# Substitutions in a minibinder against an Hda lid domain-containing protein

The binder covered a surface of helix, loop and strand on an Hda lid domain-containing protein from Hyphomicrobiales, where arginines lay beside small nonpolar and aromatic residues. All structures and outcomes described here were computed predictions, and none was tested by experiment.

Target sequence: MASPHQQMSFELPPLSGMTREDFIVDEANRLAFEQITAWPQWPADTLVLAGPVGSGKTHLAAIHAQQSGALKFDCAKLPTPEELHEFGDRALIVENGHSANLDETRLFHMMNHVREFGSRLLITTRSWPESWSLELPDLKSRLRAAHPLELNEPGDTLLRQVLVKLFADRQLSVDAKVLDYLLVRMERSLSEASRIVEQLDRLSLERSRPITRQLAAELF

Starting binder sequence: SMSEEEKKEFLAIVQEHKEMHKEFIRKNGGKFSKEQLELPARSFVQVAKHWFKGLAPELEKLVEEFIKENPDITPEQVEEFFDQVKEKVKQ

A model of the two together, with the target as the first chain:
Amino acid sequence: MASPHQQMSFELPPLSGMTREDFIVDEANRLAFEQITAWPQWPADTLVLAGPVGSGKTHLAAIHAQQSGALKFDCAKLPTPEELHEFGDRALIVENGHSANLDETRLFHMMNHVREFGSRLLITTRSWPESWSLELPDLKSRLRAAHPLELNEPGDTLLRQVLVKLFADRQLSVDAKVLDYLLVRMERSLSEASRIVEQLDRLSLERSRPITRQLAAELF
Amino acid sequence: SMSEEEKKEFLAIVQEHKEMHKEFIRKNGGKFSKEQLELPARSFVQVAKHWFKGLAPELEKLVEEFIKENPDITPEQVEEFFDQVKEKVKQ
Repeated sequence: MASPHQQMSFELPPLSGMTREDFIVDEANRLAFEQITAWPQWPADTLVLAGPVGSGKTHLAAIHAQQSGALKFDCAKLPTPEELHEFGDRALIVENGHSANLDETRLFHMMNHVREFGSRLLITTRSWPESWSLELPDLKSRLRAAHPLELNEPGDTLLRQVLVKLFADRQLSVDAKVLDYLLVRMERSLSEASRIVEQLDRLSLERSRPITRQLAAELF
Repeated sequence: SMSEEEKKEFLAIVQEHKEMHKEFIRKNGGKFSKEQLELPARSFVQVAKHWFKGLAPELEKLVEEFIKENPDITPEQVEEFFDQVKEKVKQ
């Protein structure tokens, strides 16, 4: 599935929903957004973006990839040293650095590579690197020097704005009472918002019925 | 309370962050926002929280004092901040 050249598409909202214009800036994400989109003017060769599931990590990585032309990799399928050499000064993205399947030696080589070639590495993760149970001391040392960025769990204001945008993008008319209903019951993540809107769109079409609280209740 | 090995590791990382800041300033010139200039110090608190947990509370205090004392923060003041951190550890 994953390859060194795979532009990544994970099981997430439609790709058209991953542009910079689709990203809603809020207190929970402002610093990370500003720093990542300032590429190539980063304070370090490597940034580590940590945040909970659904906080916008993949969206920010996608924005960065669109801006920089970065190659995206899952931490379990990192490039070989030979492949890295062929990439030259290309920007690189590693997703899911927290995974137990992390190839530590290859990540270490990637961090050295971007420093040597003057390029940039973005690592996304659910937890900070000190919790990754790293065995390779050289990688641990490199990660201590990487620049940390944090995404926080989205609050109600951000989630509401995202729901409104997602419904509007699909040209769906949704009552404020339905939005209130969803916000009380949904998991607090941006990917959950996308899933809910997609499912309600599908249900509404299949049953030829408007999106009401009654229809929304079927998701919970 | 830090061992000599821990002290050497911490000092090396502080110096590395100082050098990254200097390189960032050198390569990018021009004006920097207050947020951009505060970021090296604020993110270094995160480094301590994850890698040098015992130092994190004192470093957080130093960062807040640094920001409060330098409302018109400059690149040179950020360099001085890292030097101050190094001196604190040596004590």

In the starting model, helix 1 of the 91-residue binder ran past target R115, R144 and A145 to the Q41–P43 loop, while helix 2 met target H147, P148 and the region around W128. Each variant was built on, and compared with, the best design so far. Substituted residues always belong to the binder, and the residues they touched to the target.

(1) K68A shortened a helix 3 lysine that made no lasting contact with the target. The modelled interface was about as stable as before, and the starting design was retained. The alanine touched nothing either, as expected away from the binding face.

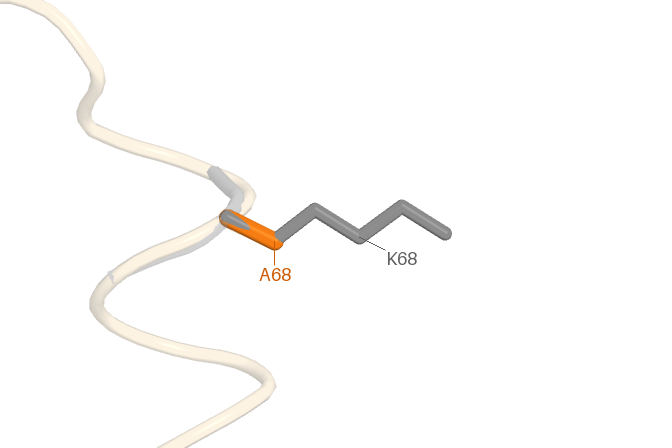
K68A, with no target residue near enough to draw; close-ups show old side chains in gray, new ones in orange and target residues in blue. Only one of the repeated predictions is pictured each time, with dashes for its possible hydrogen bonds; some don't hold up in repeat predictions, and the text doesn't count them.

(2) L39Y, H50P and F52I were combined. In helix 2, L39 had rested against target Q35 and H147 and H50 had hydrogen-bonded to W128, while loop residue F52 had no stable partner. Predicted affinity fell far behind the starting design, and no reliable binding mode emerged. Proline may have both disrupted the helix and removed the hydrogen bond, although its effect was not isolated.

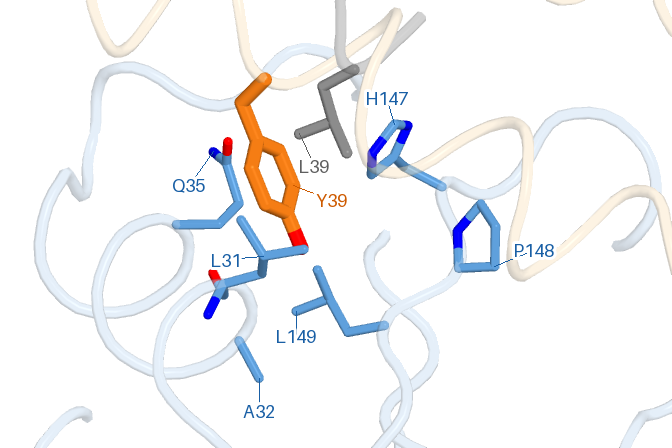
L39Y near target Q35, H147 and P148.

(3) G30D, W51N and Q77D altered two positions without target contacts and a helix 2 tryptophan that lay against target P129, E130, K140 and R144. The substitutions were predicted to boost affinity, and all three were carried forward. N51 hydrogen-bonded to R144, including its backbone, and elsewhere binder M20 moved from target A145 to D45. A small polar residue may have let the helices settle more favorably, though this variant alone could not apportion the credit.

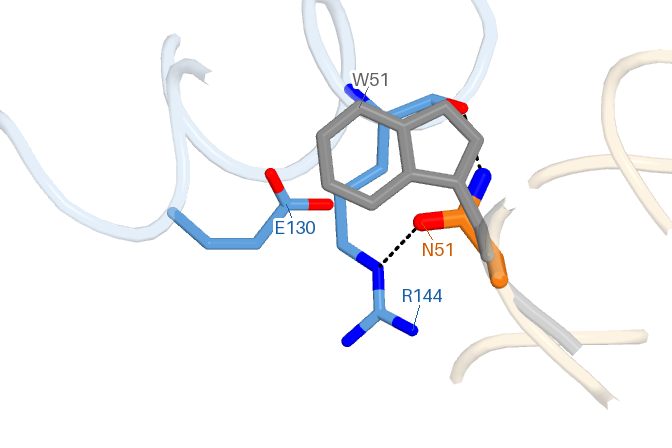
W51N beside target E130 and R144.

(4) I13L, E16Y and E23Y all fell in helix 1. I13 had touched target R144 and A145, E16 had formed salt bridges with R115 and R142, and E23 had leaned on R115. The predicted interface was far less stable, and the binder could not be placed with confidence. Removing two acids from an arginine-rich patch was a likely cost, possibly compounded by leucine's different branching.

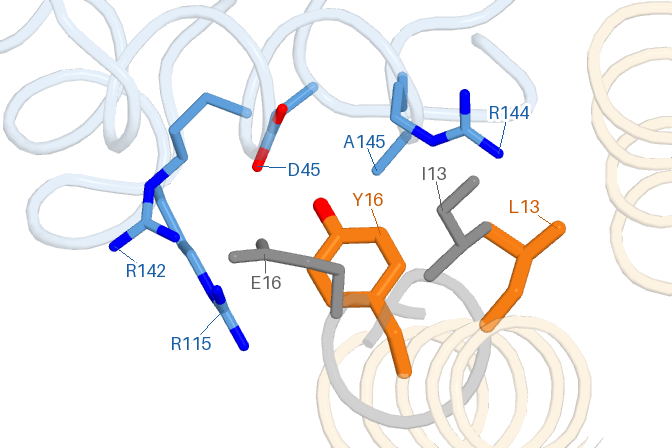
E16Y and I13L with target R115, R142, R144 and A145.

(5) Q36Y, L39V and S43R changed helix 2, where Q36 had hydrogen-bonded to target Q41, L39 and S43 had touched P43, and S43 had hydrogen-bonded to H147. Computed affinity came out far behind, with no dependable model of the complex. Arginine may have been too long for the serine's place between P43 and H147, but the other substitutions could also have contributed.

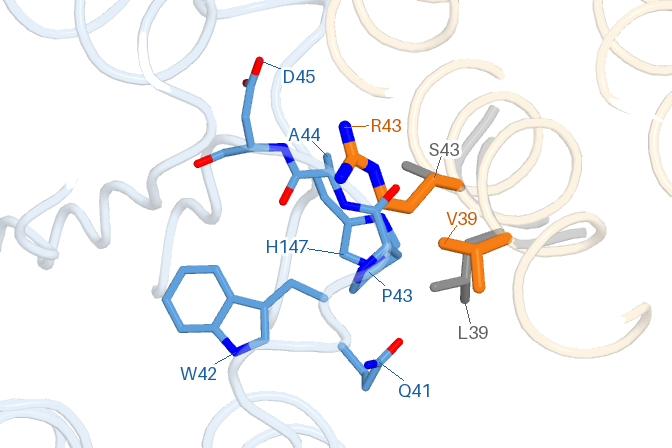
S43R and L39V near target P43 and H147.

(6) M20R replaced a helix 1 methionine nestled against target A44, D45 and R115. The substitution was predicted to compromise affinity. The arginine hydrogen-bonded to the A145 backbone but brought its positive charge close to R115, and binder I13 lost touch with A145. Repulsion and poorer packing probably outweighed the new bond.

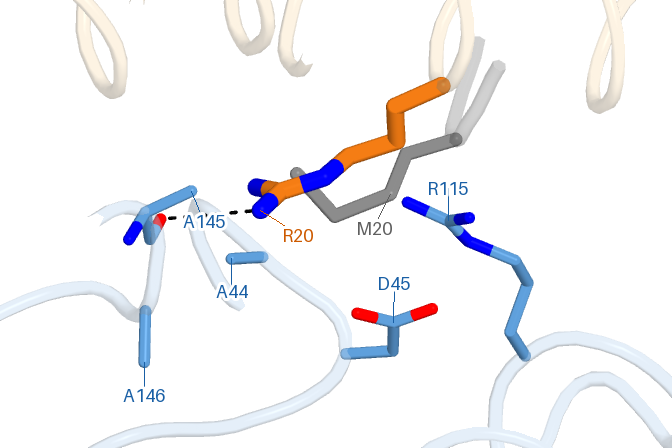
M20R among target A44, D45, R115 and A145.

(7) E16Y, Q36H and L39T replaced the residues that engaged target R115 and R142, Q41, and P43, respectively. The modelled interface was less stable. Y16 lay against R115 and A145 without salt bridges, H36 found no lasting partner, and T39 still reached P43. The missing charge was a plausible cause. Since a binding mode survived here, E16Y alone probably did not explain the collapse of variant 4.

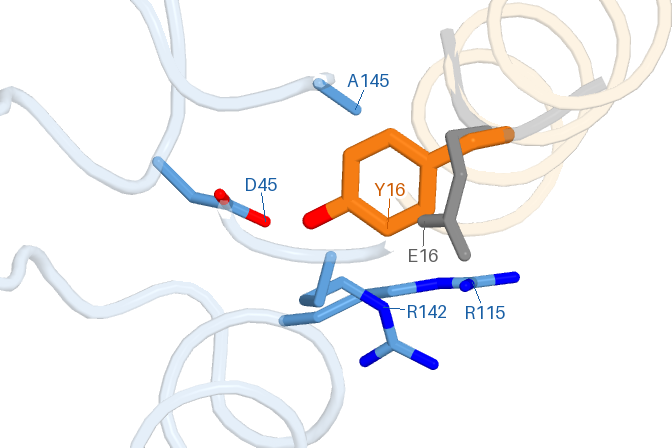
E16Y facing target R115, R142 and A145.

(8) I13L, E16H and K27A altered helix 1. I13 had touched target R144 and A145, E16 had paired with R115 and R142, and K27 had hydrogen-bonded to the E116 backbone while lying against F117. Predicted affinity dropped far below the best design so far, and the binder's placement became uncertain. As in variant 4, I13L accompanied loss of the acid at position 16, so their effects could not be separated.

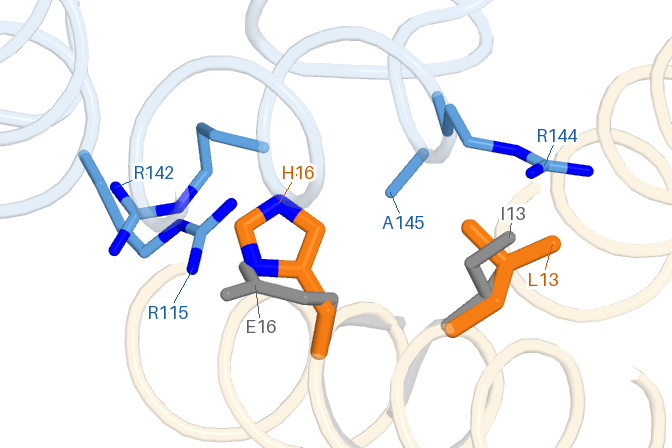
E16H and I13L near target R115, R142, R144 and A145.

(9) K27Y, Q46L and V47Y replaced the helix 1 lysine at target E116 and F117 and two helix 2 residues touching H147 and A145, respectively. The substitutions were predicted to compromise affinity severely, and no credible pose was found. Tyrosine may have been too bulky where valine had sat against a small alanine, though it was not tested alone.

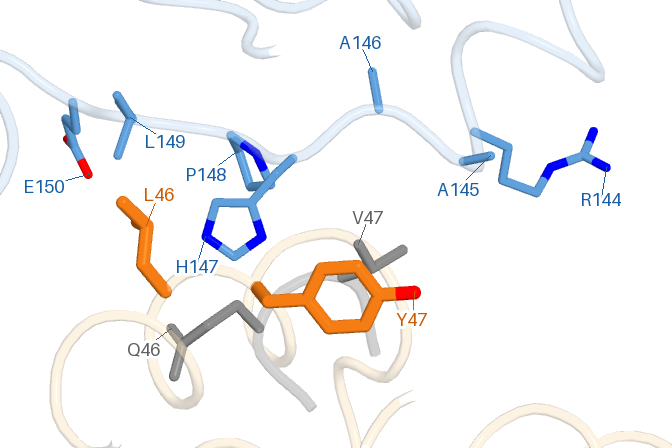
V47Y and Q46L beside target A145, H147 and P148.

(10) E38R reversed the charge of a helix 2 residue with no persistent target contact. The predicted interface was more stable, and the substitution was kept. R38 also lacked a target partner, so the contacts did not explain the gain.

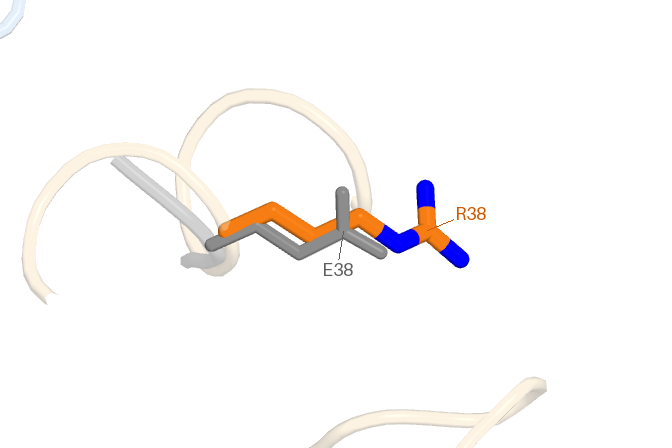
E38R, with no target residue near enough to draw.

(11) M20R was revisited with R38 present, the methionine still lying against target A44, D45 and R115. Computed affinity came out behind the best design so far. This time R20 formed a salt bridge with D45, yet it remained close to R115. Both arginine variants suggested that a neutral side chain better suited this site of mixed charge.

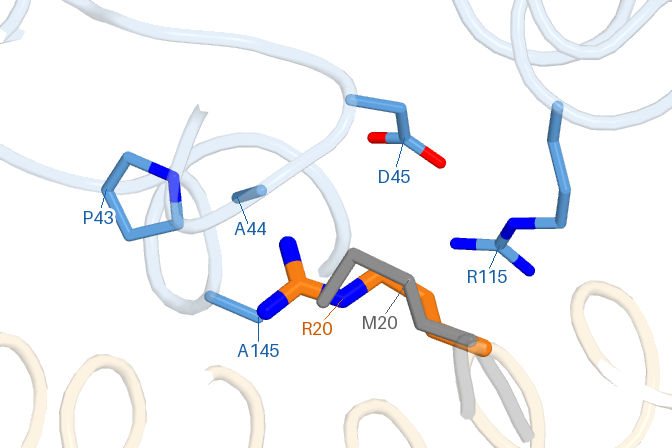
M20R among target A44, D45 and R115.

(12) H17I, M20N and Q84K changed the helix 1 residues touching target A145 and the A44, D45 and R115 cluster, plus a helix 4 residue without contacts. The substitutions were predicted to weaken binding greatly. I17 and N20 both met P43 instead, and K84 touched nothing. Binder E23, Q46 and V47 lost their contacts with R115, H147 and A145, respectively, suggesting that changes at the center had unseated both helices.

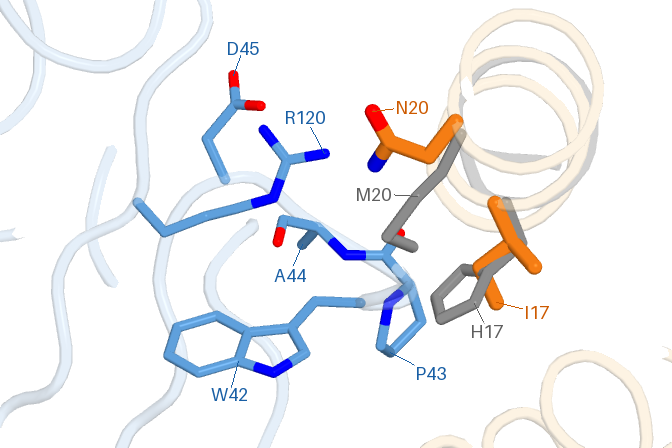
M20N and H17I near target P43, A44 and D45.

(13) N51W restored the original tryptophan in place of the asparagine bonded to the target R144 backbone. The modelled interface was far less stable. W51 returned to P129, E130, K140 and R144, and the binder shifted, pulling its M20 and E23 away from target R115. This single reversal supported W51N as a source of the gain in variant 3.

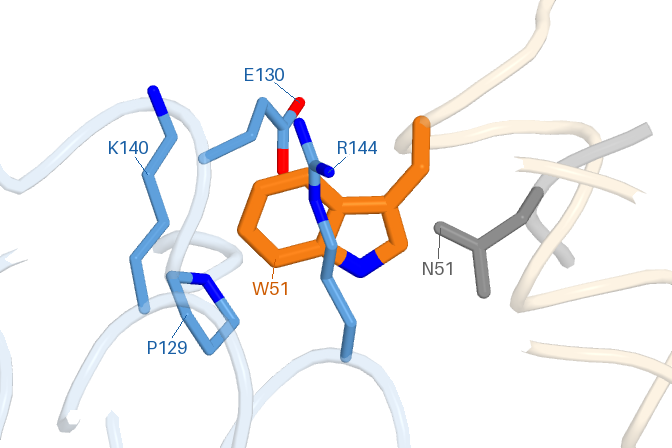
N51W with target P129, E130, K140 and R144.

(14) R26K, L39M and Q46E replaced a helix 1 arginine that grazed target E116 and the helix 2 residues touching P43 and H147. Predicted affinity came out about even, and the variant was not adopted. K26 made no lasting contact, M39 reached Q41 as well as P43, and E46 stayed against H147. These positions appeared to tolerate side chains of similar size.

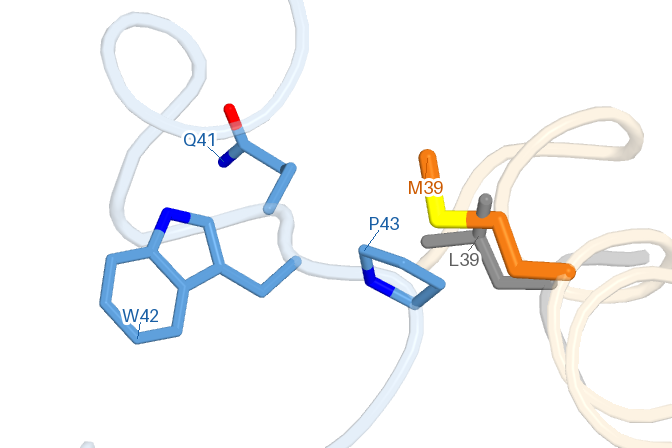
L39M beside target Q41, W42 and P43.

(15) Q36M, H50T and N51R changed helix 2, where Q36 had touched target Q41, H50 had rested on W128 and P148, and N51 had bonded to the R144 backbone. The substitutions were predicted to compromise affinity heavily, leaving no trustworthy pose. A long cation beside R144 and the loss of a ring against W128 were both plausible causes.

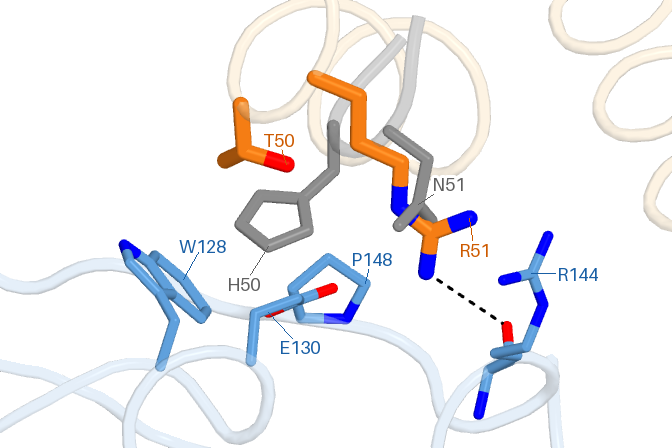
N51R and H50T near target W128, E130, R144 and P148.

(16) E16D, K27Q and Q36H replaced the acid paired with target R115 and R142, the lysine at E116 and F117, and the glutamine against Q41. The predicted interface was more stable, and all three were carried forward. D16 kept both salt bridges, Q27 hydrogen-bonded to the backbone of R115, E116 and G118, and H36 only brushed W42 and R120. Binder E9 lost its salt bridge with R144. The added backbone bonds may have helped, but no substitution was isolated.

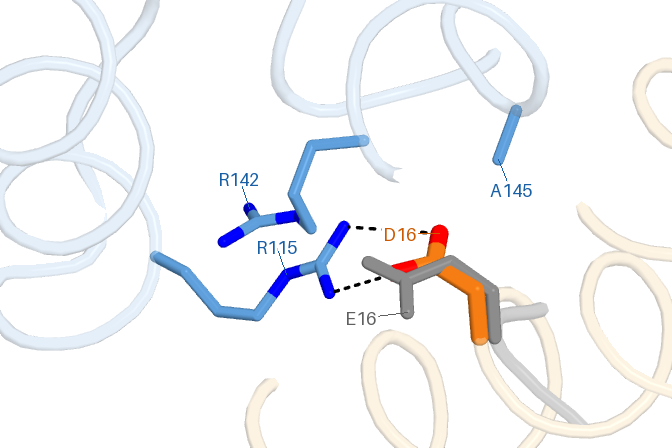
E16D with target R115, R142 and A145.

(17) H17V, L39M and Q46H altered the residues touching target A145, P43 and H147, respectively. Computed affinity came out far behind the best design so far. V17 made no lasting contact, whereas M39 and H46 kept their partners. Because L39M had been tolerated in variant 14, and variant 12 had also lost H17, the histidine's removal was the likeliest cause, though unproven.

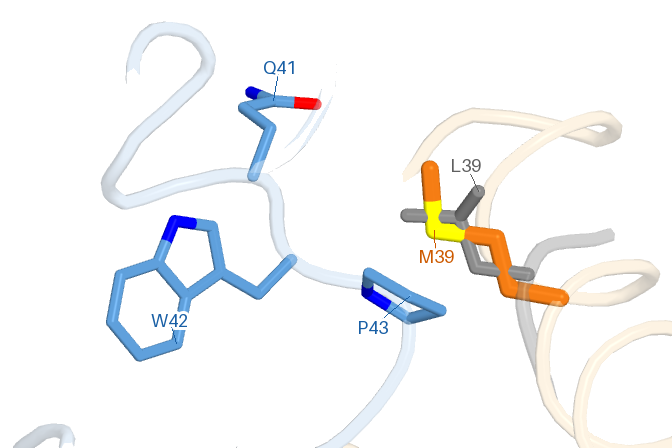
L39M near target Q41, W42 and P43.

(18) N51W again replaced the asparagine bonded to the target R144 backbone, now with D16, Q27 and H36 present. The substitution was predicted to reduce affinity sharply. W51 lay against P129, E130 and R144 and even kept a bond to the R144 backbone. That bond alone therefore did not explain asparagine's advantage, which more likely reflected its compact fit.

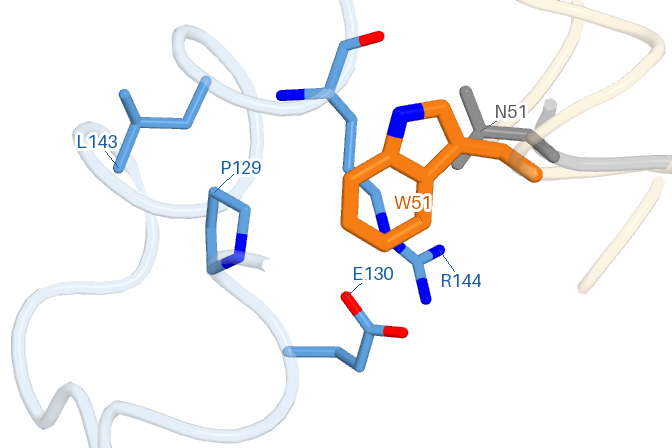
N51W beside target P129, E130, L143 and R144.

The best design overall was variant 16, carrying E16D, K27Q, G30D, Q36H, E38R, W51N and Q77D. Its interface was modelled with confidence, and its predicted binding far surpassed that of the starting design.

Final binder sequence: SMSEEEKKEFLAIVQDHKEMHKEFIRQNGDKFSKEHLRLPARSFVQVAKHNFKGLAPELEKLVEEFIKENPDITPEDVEEFFDQVKEKVKQ

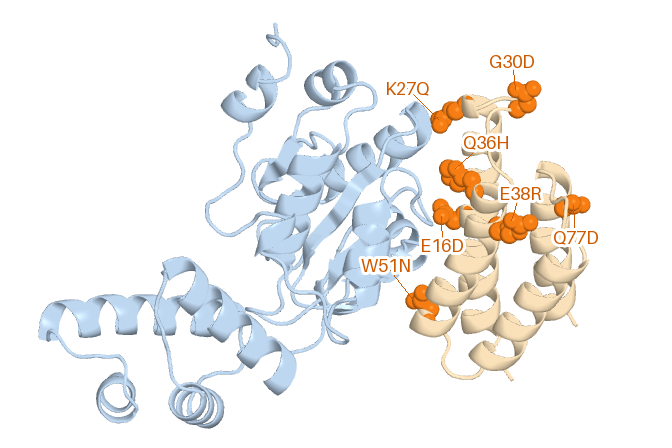
The final complex, with the target in pale blue, the binder in pale orange and side chains that differ from the start as orange spheres.

The predictions favored a compact polar residue at binder position 51, against target R144, and neutral methionine at position 20, against A44, D45 and R115; single substitutions supported both. Combined substitutions pointed, less directly, to an acid at 16 for target R115 and R142 and a glutamine at 27 for the backbone around E116. They also favored keeping binder I13, H17 and V47 around target A145, a small hydrogen-bonding residue at 43 for H147, and histidine at 50 against W128 and P148. Binder positions 39 and 46 appeared to allow some variation. The predictions argued against tryptophan at 51, arginine at 20 and loss of the charge at 16 and, more tentatively, against bulky residues at 43 or 47 and proline in helix 2.